# Side-chain replacements in a minibinder against a winged helix-turn-helix protein

The target is a winged helix-turn-helix domain-containing protein from Streptomyces gardneri, and the sequence used here may represent just one domain. Its binding site combines a hydrophobic helical surface, a loop rich in aromatic and acidic residues, and a basic rim.

Target sequence: VAPAVRVARTRRLVGRAPCTHRAPYPGGPGAPPGPLLFGDLSLDPAALEVRRGGKRVALAPTELRLLLEFAAHPGIVLDRQTLLRNVWDYGWDGDTRVVDLCVQRLRKKIGAERVETVRGFGYKWKR

Starting 63-residue binder: DEEKKEFMKKMYKKYAGEPRIAKLLEFLIDVVEDEEGDVSIDFTFEIFLSIIRDFLRHLAANQ

A model of the two together, with the target as the first chain:
């Protein structure tokens, strides 16, 4: 996937290594970005649209960023500090309970089965 | 509970020009304003206060 953060931040190119075949796009290079599909959930990063069972799901901006972060790292456990930093641009140690709150709200909107709590470590996208 | 919501809005306005925490504070206000939400206002308020405290501590440590 080319998450909006990744694309907009082309700062990943600061390393100046030629972008390699390992770009984390669910759609391959050269293909137009299409919706990401996870069962009955459709996520369109370009349109910032989420649908569940064909019905549009309204997400707060940070809830959408959280979903995009999970979709960019399928199957990877993301710890709370990482999520706090990437979703809210938070740069210091502090209360990470806001992450739990946002995950709870996201779960209600897209289905609790999609985000797994890994006790003591963080959260994982269960696609 | 309305007093806590009003305090949160006042503090958000005070920190709205601070991009380092504005998103966090805005999100928490959205949580307490959500009529369909079942998250405790008291719990959300606690987080709100702790975020401001952590930010002020961060500023003090880095000045």
């Amino acid at each position: 996937v080319a998450p909006a953060v990744r694309v907009a931040r082309t700062r990943r190119l600061v390393g100046r290594a030629p972008c390699t075949h390992r770009a984390p796009y669910p759609g391959g290079p050269g293909a137009p970005p299409g919706p990401l599909l996870f069962g009955d959930l459709s996520l369109d990063p370009a349109a910032l649209e989420v649908r569940r069972g064909g019905k549009r799901v309204a997400l707060a901006p940070t809830e959408l960023r959280l979903l995009l972060e999970f979709a960019a790292h399928p199957g990877i456990v993301l710890d709370r500090q990482t999520l706090l930093r990437n979703v809210w641009d938070y740069g210091w140690d502090g209360d990470t309970r806001v992450v739990d709150l946002c995950v709870q709200r996201l779960r209600k909107k897209i289905g609790a089965e999609r985000v797994e709590t890994v006790r003591g470590f963080g959260y994982k996208w269960k696609r | 509970d309305e007093e806590k919501k009003e305090f949160m809005k006042k503090m958000y306005k005070k920190y709205a020009g601070e991009p380092r925490i504005a998103k966090l504070l805005e999100f928490l206000i959205d949580v307490v304003e959500d009529e369909e939400g079942d998250v405790s206002i008291d719990f959300t308020f606690e987080i709100f206060l702790s975020i401001i405290r952590d930010f002020l501590r961060h500023l003090a440590a880095n000045q």

All structures and effects on binding described here come from computational prediction, not from experiment. Each mutant carries replacements in the binder and is compared with the parent sequence, meaning the best design up to that point.

## The helical surface and its edges

The first mutant combines I21V, F27L, F43W and I47T. In the parent sequence, F27 lies against target W88, V98, L101, C102 and R105, while I21 touches target W92, F43 target R97, and I47 target R97 and L101. Predicted binding is greatly reduced. L27 reaches only V98 and C102, T47 hardly meets the target, and binder K23 loses its salt bridge to target D89, although W43 adds contact with L101. Smaller side chains probably leave the hydrophobic surface poorly covered, but no single replacement can be blamed.

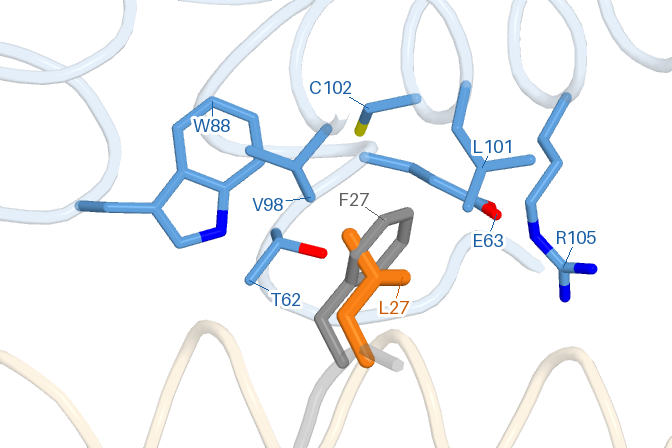
F27L is shown with the old side chain in gray, the new one in orange, and target residues including W88, V98 and C102 in blue. The close-ups each come from a single predicted structure, whose polar contacts are dashed; only those that persist from model to model count as bonds in the text.

E46S and H58R alter a glutamate that pairs with target R97 and a histidine that rests on target W92. Predicted binding is essentially unchanged. S46 hydrogen bonds to R97, and R58 keeps the W92 contact while bonding to the target D93 backbone. Binder D54 switches its hydrogen bond from the target D95 backbone to Y90, and binder I21 leaves W92. These gains and losses may cancel.

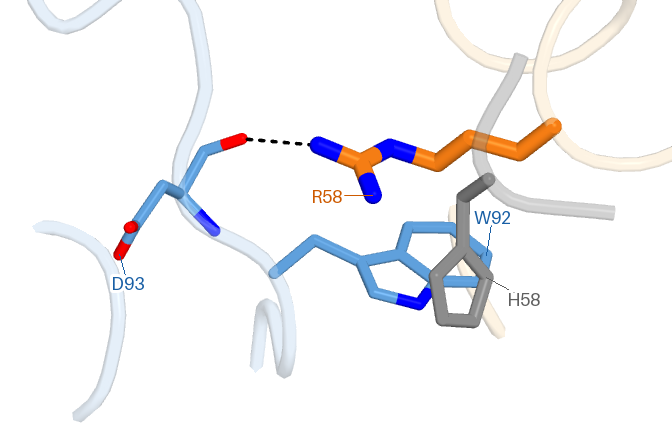
H58R is shown beside target W92 and D93.

L28W and V39F enlarge residues that touch target V98 and L101, respectively. Computed binding goes down. W28 adds contact with L101 and F39 with target Q104, but binder I21 and F43 lose their contacts with target W92 and R97. The bulky rings may shift the binder at the expense of packing elsewhere.

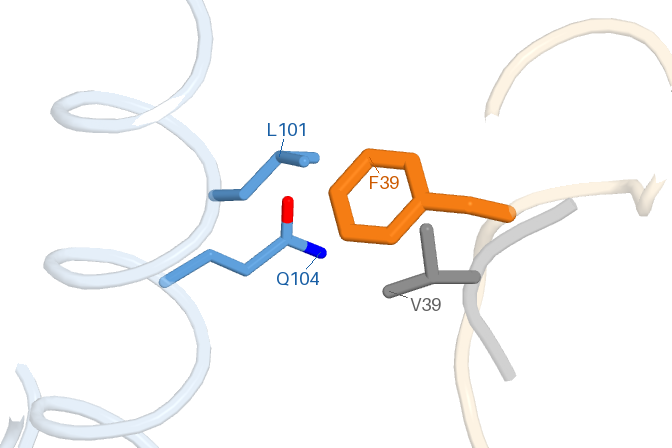
V39F is shown with target L101 and Q104.

The next mutant carries D1S, K23L, V31A and F43R. D1 has no stable target contact, whereas K23 touches target W88 and pairs with D89, close to the like-charged R65. V31 and F43 lie against target R105 and R97. Computed binding stays about level. L23 meets target T62, A31 retains R105, R43 only grazes the target, and binder D38 loses its salt bridge to target K108. Less repulsion near R65 may offset the lost interactions.

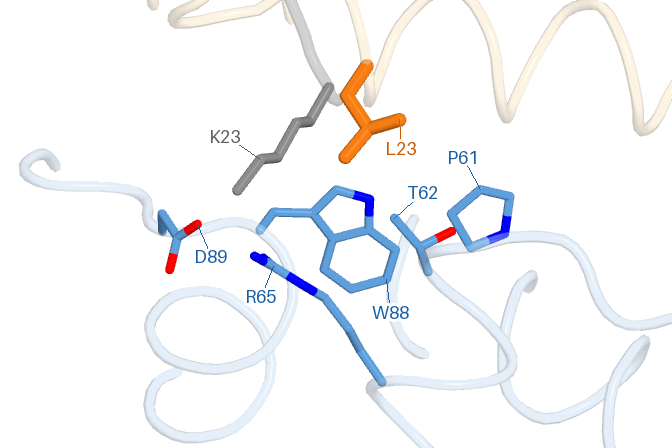
K23L is shown among target T62, R65, W88 and D89.

F27L is now combined with V31R, S50R and D54T. Binder F27 covers the hydrophobic surface, V31 touches target R105, and S50 and D54 hydrogen bond to target D95. The set is predicted to diminish binding sharply. The mutant cannot be placed reliably on the target, so its contacts are unknown. Plausible causes include losing the aromatic ring, disrupting the D95 bonds and placing a positive charge beside R105.

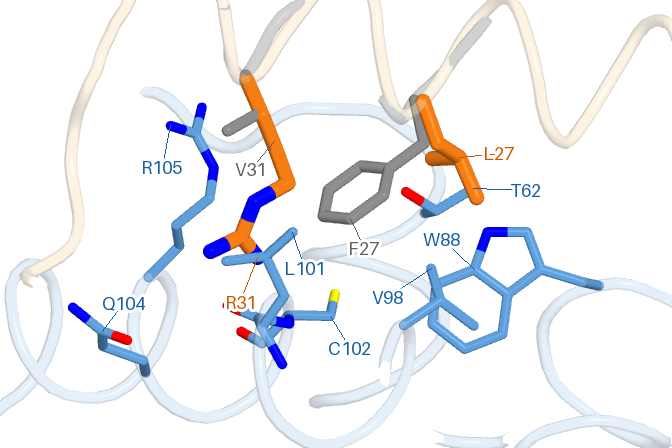
F27L and V31R are overlaid on the pose of the parent sequence, near target W88, V98, L101 and R105.

V31A and T44I change a residue touching target R105 and another that only brushes target L101. Predicted binding is about the same. Both new side chains keep those relationships, and binder I47 gains contact with target V98. Alanine therefore seems sufficient at position 31.

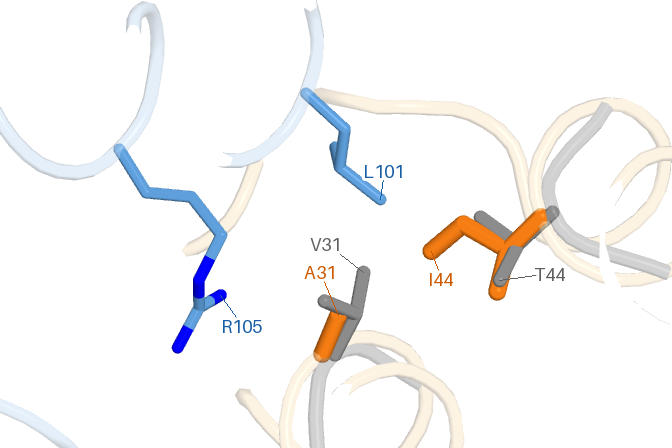
V31A and T44I are shown with target L101 and R105.

## The aromatic loop and the basic rim

D1G, E3G, I52L and H58R are introduced together. Of the original residues, only H58 makes steady contact, with target W92. Predicted binding is improved, and this mutant becomes the parent sequence. R58 adds a hydrogen bond to the target D93 backbone, binder D54 trades the target D95 backbone for Y90, and binder I21 leaves W92. The same rearrangement brings no gain alongside E46S, so these contacts alone do not explain the result. The other replacements may act indirectly, or E46S may have masked a benefit.

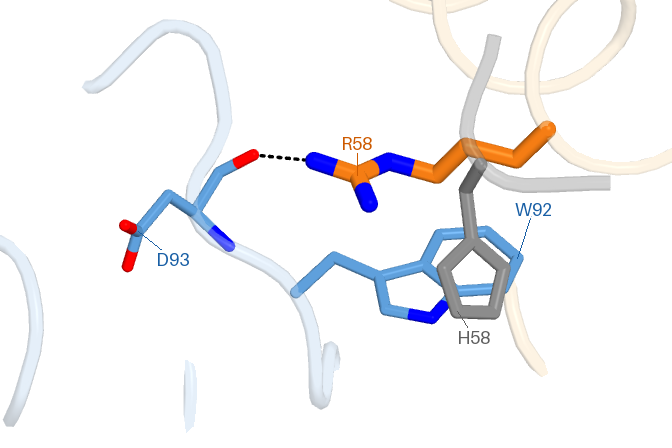
H58R is shown next to target W92 and D93.

R20V and E46V place valines where the parent sequence touches target W92 and, now only faintly, target R97. Computed binding hardly moves. V20 reaches target Y90 as well as W92, and binder L24 gains target L84, while binder V39 loses target L101. Neither original charge appears essential here.

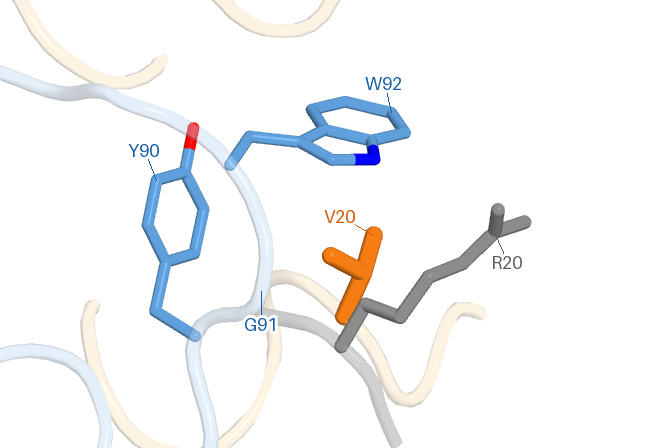
R20V is shown with target Y90, G91 and W92.

E46L and F55L affect that same glutamate near target R97 and a phenylalanine in binder helix 3 that lies against target W92. The pair is expected to hurt binding. L46 remains marginal and L55 still meets W92, but binder D54 loses its hydrogen bond to target Y90. Because position 46 accepts serine and valine in other mutants, loss of the F55 ring is the likelier cause.

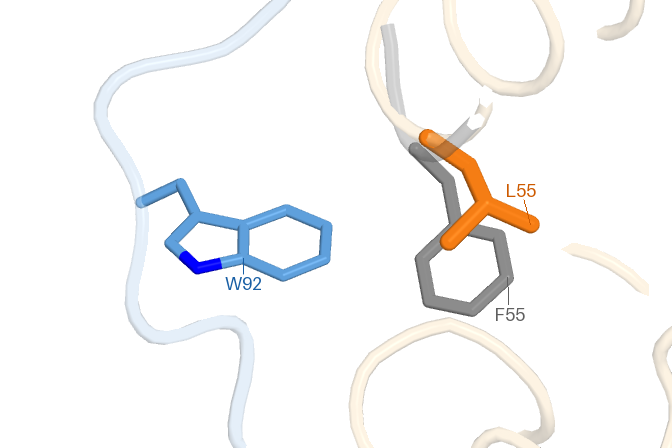
F55L is shown against target W92.

R20W and V31E replace residues that contact target W92 and R105, respectively. Predicted binding is reduced. W20 spans target Y90 and W92, and E31 forms a salt bridge with R105, yet binder F55 loses contact with W92. The tryptophan may displace a more useful aromatic interaction, and the new ion pair may not repay the cost of shedding water.

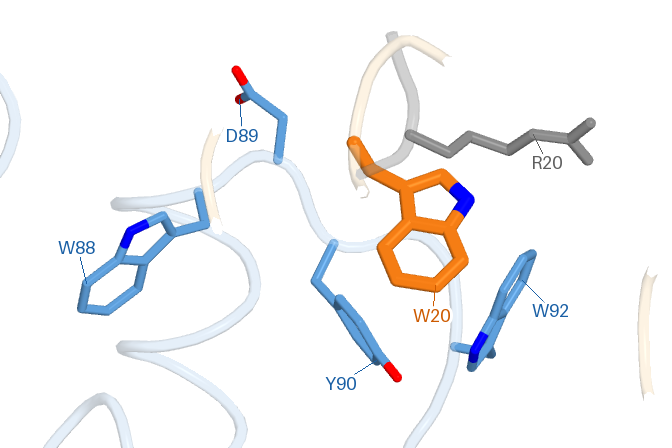
R20W is shown alongside target W88, D89, Y90 and W92.

Another mutant combines V39G, E46D, D54E and R58H. V39 touches target L101, E46 grazes target R97, D54 bonds to target Y90, and R58 engages target W92 and D93. Predicted binding is roughly unchanged. G39 loses contact and H58 lacks the D93 bond, while D46 pairs with R97 and E54 preserves the Y90 bond. The salt bridge may compensate, or the lost contacts may contribute little.

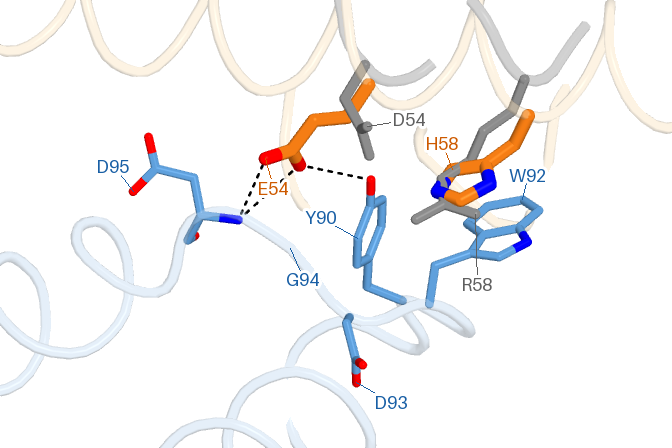
D54E and R58H are shown with target Y90, W92, D93 and D95.

## Where the loop meets the helical surface

L28M and I51L exchange hydrophobic residues, the first touching target V98 and the second scarcely reaching target D95. Computed binding holds steady. M28 extends to target L101, and L51 settles against D95 and V98. These conservative replacements seem to fit without adding much.

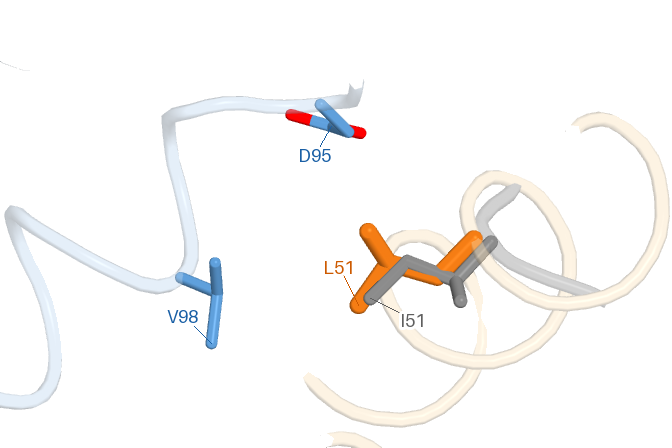
I51L is shown near target D95 and V98.

D34S and R58K alter the salt-bridge partner of target R105 and the arginine that meets target W92 and D93. There is no clear change in predicted binding. S34 makes only glancing contact with R105, while K58 reproduces the arginine's interactions. The salt bridge from this binder loop is apparently dispensable, perhaps because water competes for it.

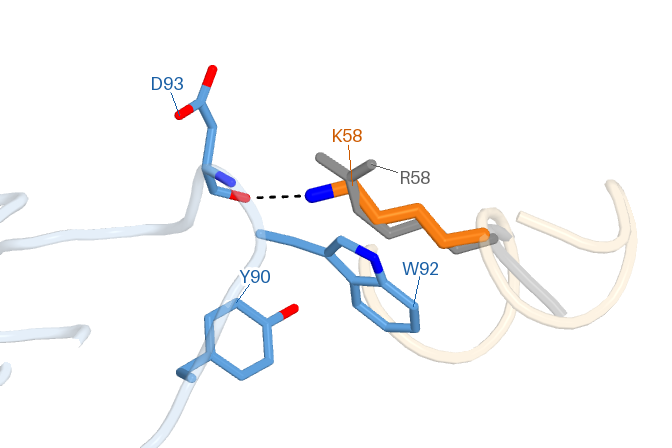
R58K is shown beside target Y90, W92 and D93.

L24P replaces a helix 2 leucine that touches target W88, Y90 and V98, and L59V a helix 3 leucine with no stable target contact. Computed binding goes up, and both replacements enter the parent sequence. P24 keeps W88 and Y90 but loses V98. Binder K23 and F27 gain contacts with target R65 and T62, while binder R58 loses its bond to target D93. Proline might adjust the helix, or V59 might alter internal packing, but the contacts do not settle the cause.

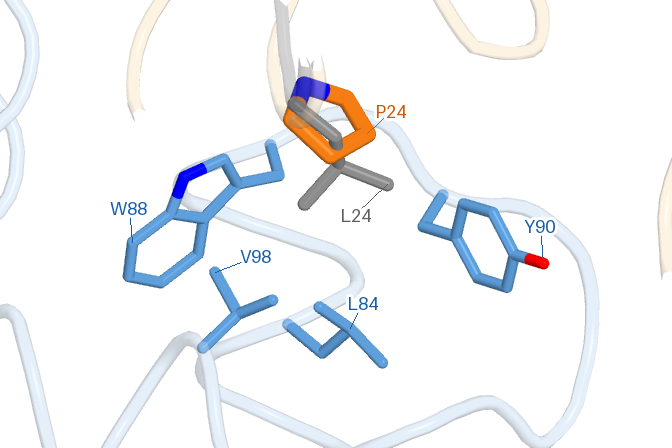
L24P is shown among target L84, W88, Y90 and V98.

P24L restores leucine where proline touches target W88 and Y90, and I51K changes a residue just within reach of target Y90 and D95. The combination is predicted to boost binding and is carried forward. L24 regains target V98, and K51 lies along Y90 and D95, hydrogen bonding to the D95 backbone. Binder I21 and the binder F55 backbone also engage Y90, and binder R58 recovers its bond to target D93, though binder S50 packs less closely against D95. Lysine plausibly suits this acidic, aromatic loop by offering a positive tip on a nonpolar stem, but its effect is not isolated.

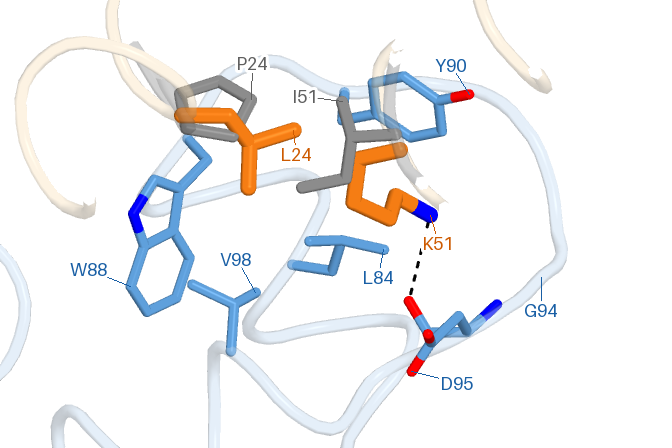
P24L and I51K are shown with target W88, Y90, D95 and V98.

L28I and I47Y change residues resting on target V98 and R97, respectively. Computed binding goes down steeply. I28 loses steady contact, while Y47 touches target D95, R97 and V98 and bonds to the D95 backbone. Binder E46, S50 and F55 lose their polar links to target R97, D95 and Y90, respectively. The tyrosine may crowd this network, and the branched isoleucine may fit helix 2 less well.

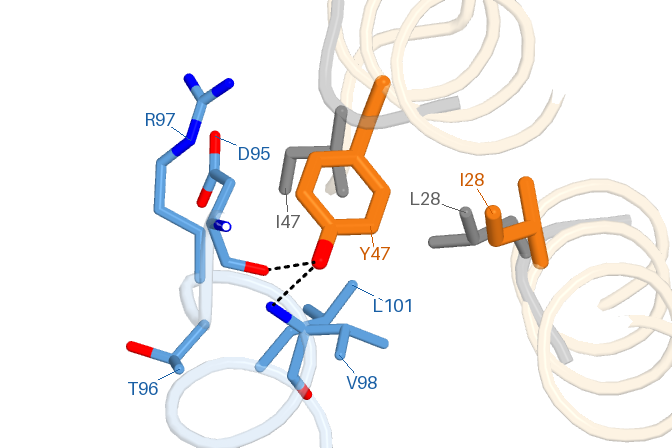
I47Y and L28I are shown near target D95, R97, V98 and L101.

## The interface as a whole

The best design carries D1G, E3G, I51K, I52L, H58R and L59V, and its predicted binding is greatly improved over that of the starting binder.

Final sequence: GEGKKEFMKKMYKKYAGEPRIAKLLEFLIDVVEDEEGDVSIDFTFEIFLSKLRDFLRRVAANQ

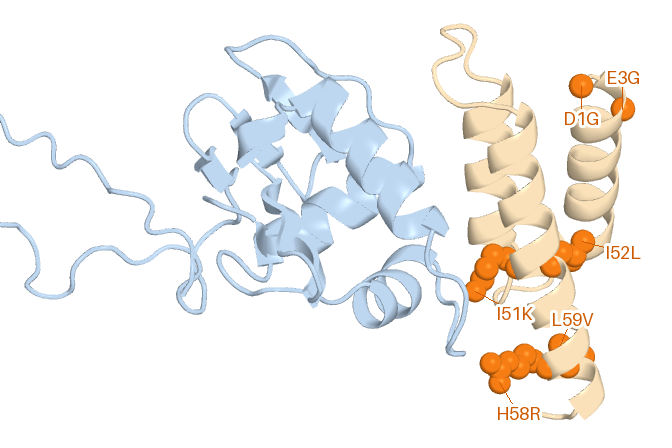
The whole final complex shows the target in pale blue, the binder in pale orange, and side chains that differ from the start as orange spheres.

The predictions favor a hydrophobic face on binder helix 2, with aromatic F27 spanning target W88, V98, L101 and C102. Around it, position 24 accepts leucine or proline, position 28 leucine or methionine, and position 31 valine or alanine. On helix 3, they favor isoleucine at 47 against target R97 and phenylalanine at 55 against target W92. Binder S50, K51, D54 and R58 supply hydrogen bonds to the target loop at Y90, D93 and D95, although position 58 also accepts lysine or histidine. The charges at binder positions 20, 34 and 46 appear replaceable.

The predictions disfavor mutants that shrink binder F27 or F55 to leucine, put large rings at 20, 28 or 39, place a charge at 31, or substitute threonine or tyrosine for I47. Each of these changes occurs together with others, so the individual preferences remain inferences. Across the site, the predictions favor added contacts only when the aromatic packing of F27 and F55 is preserved, and even then more contact does not guarantee a gain.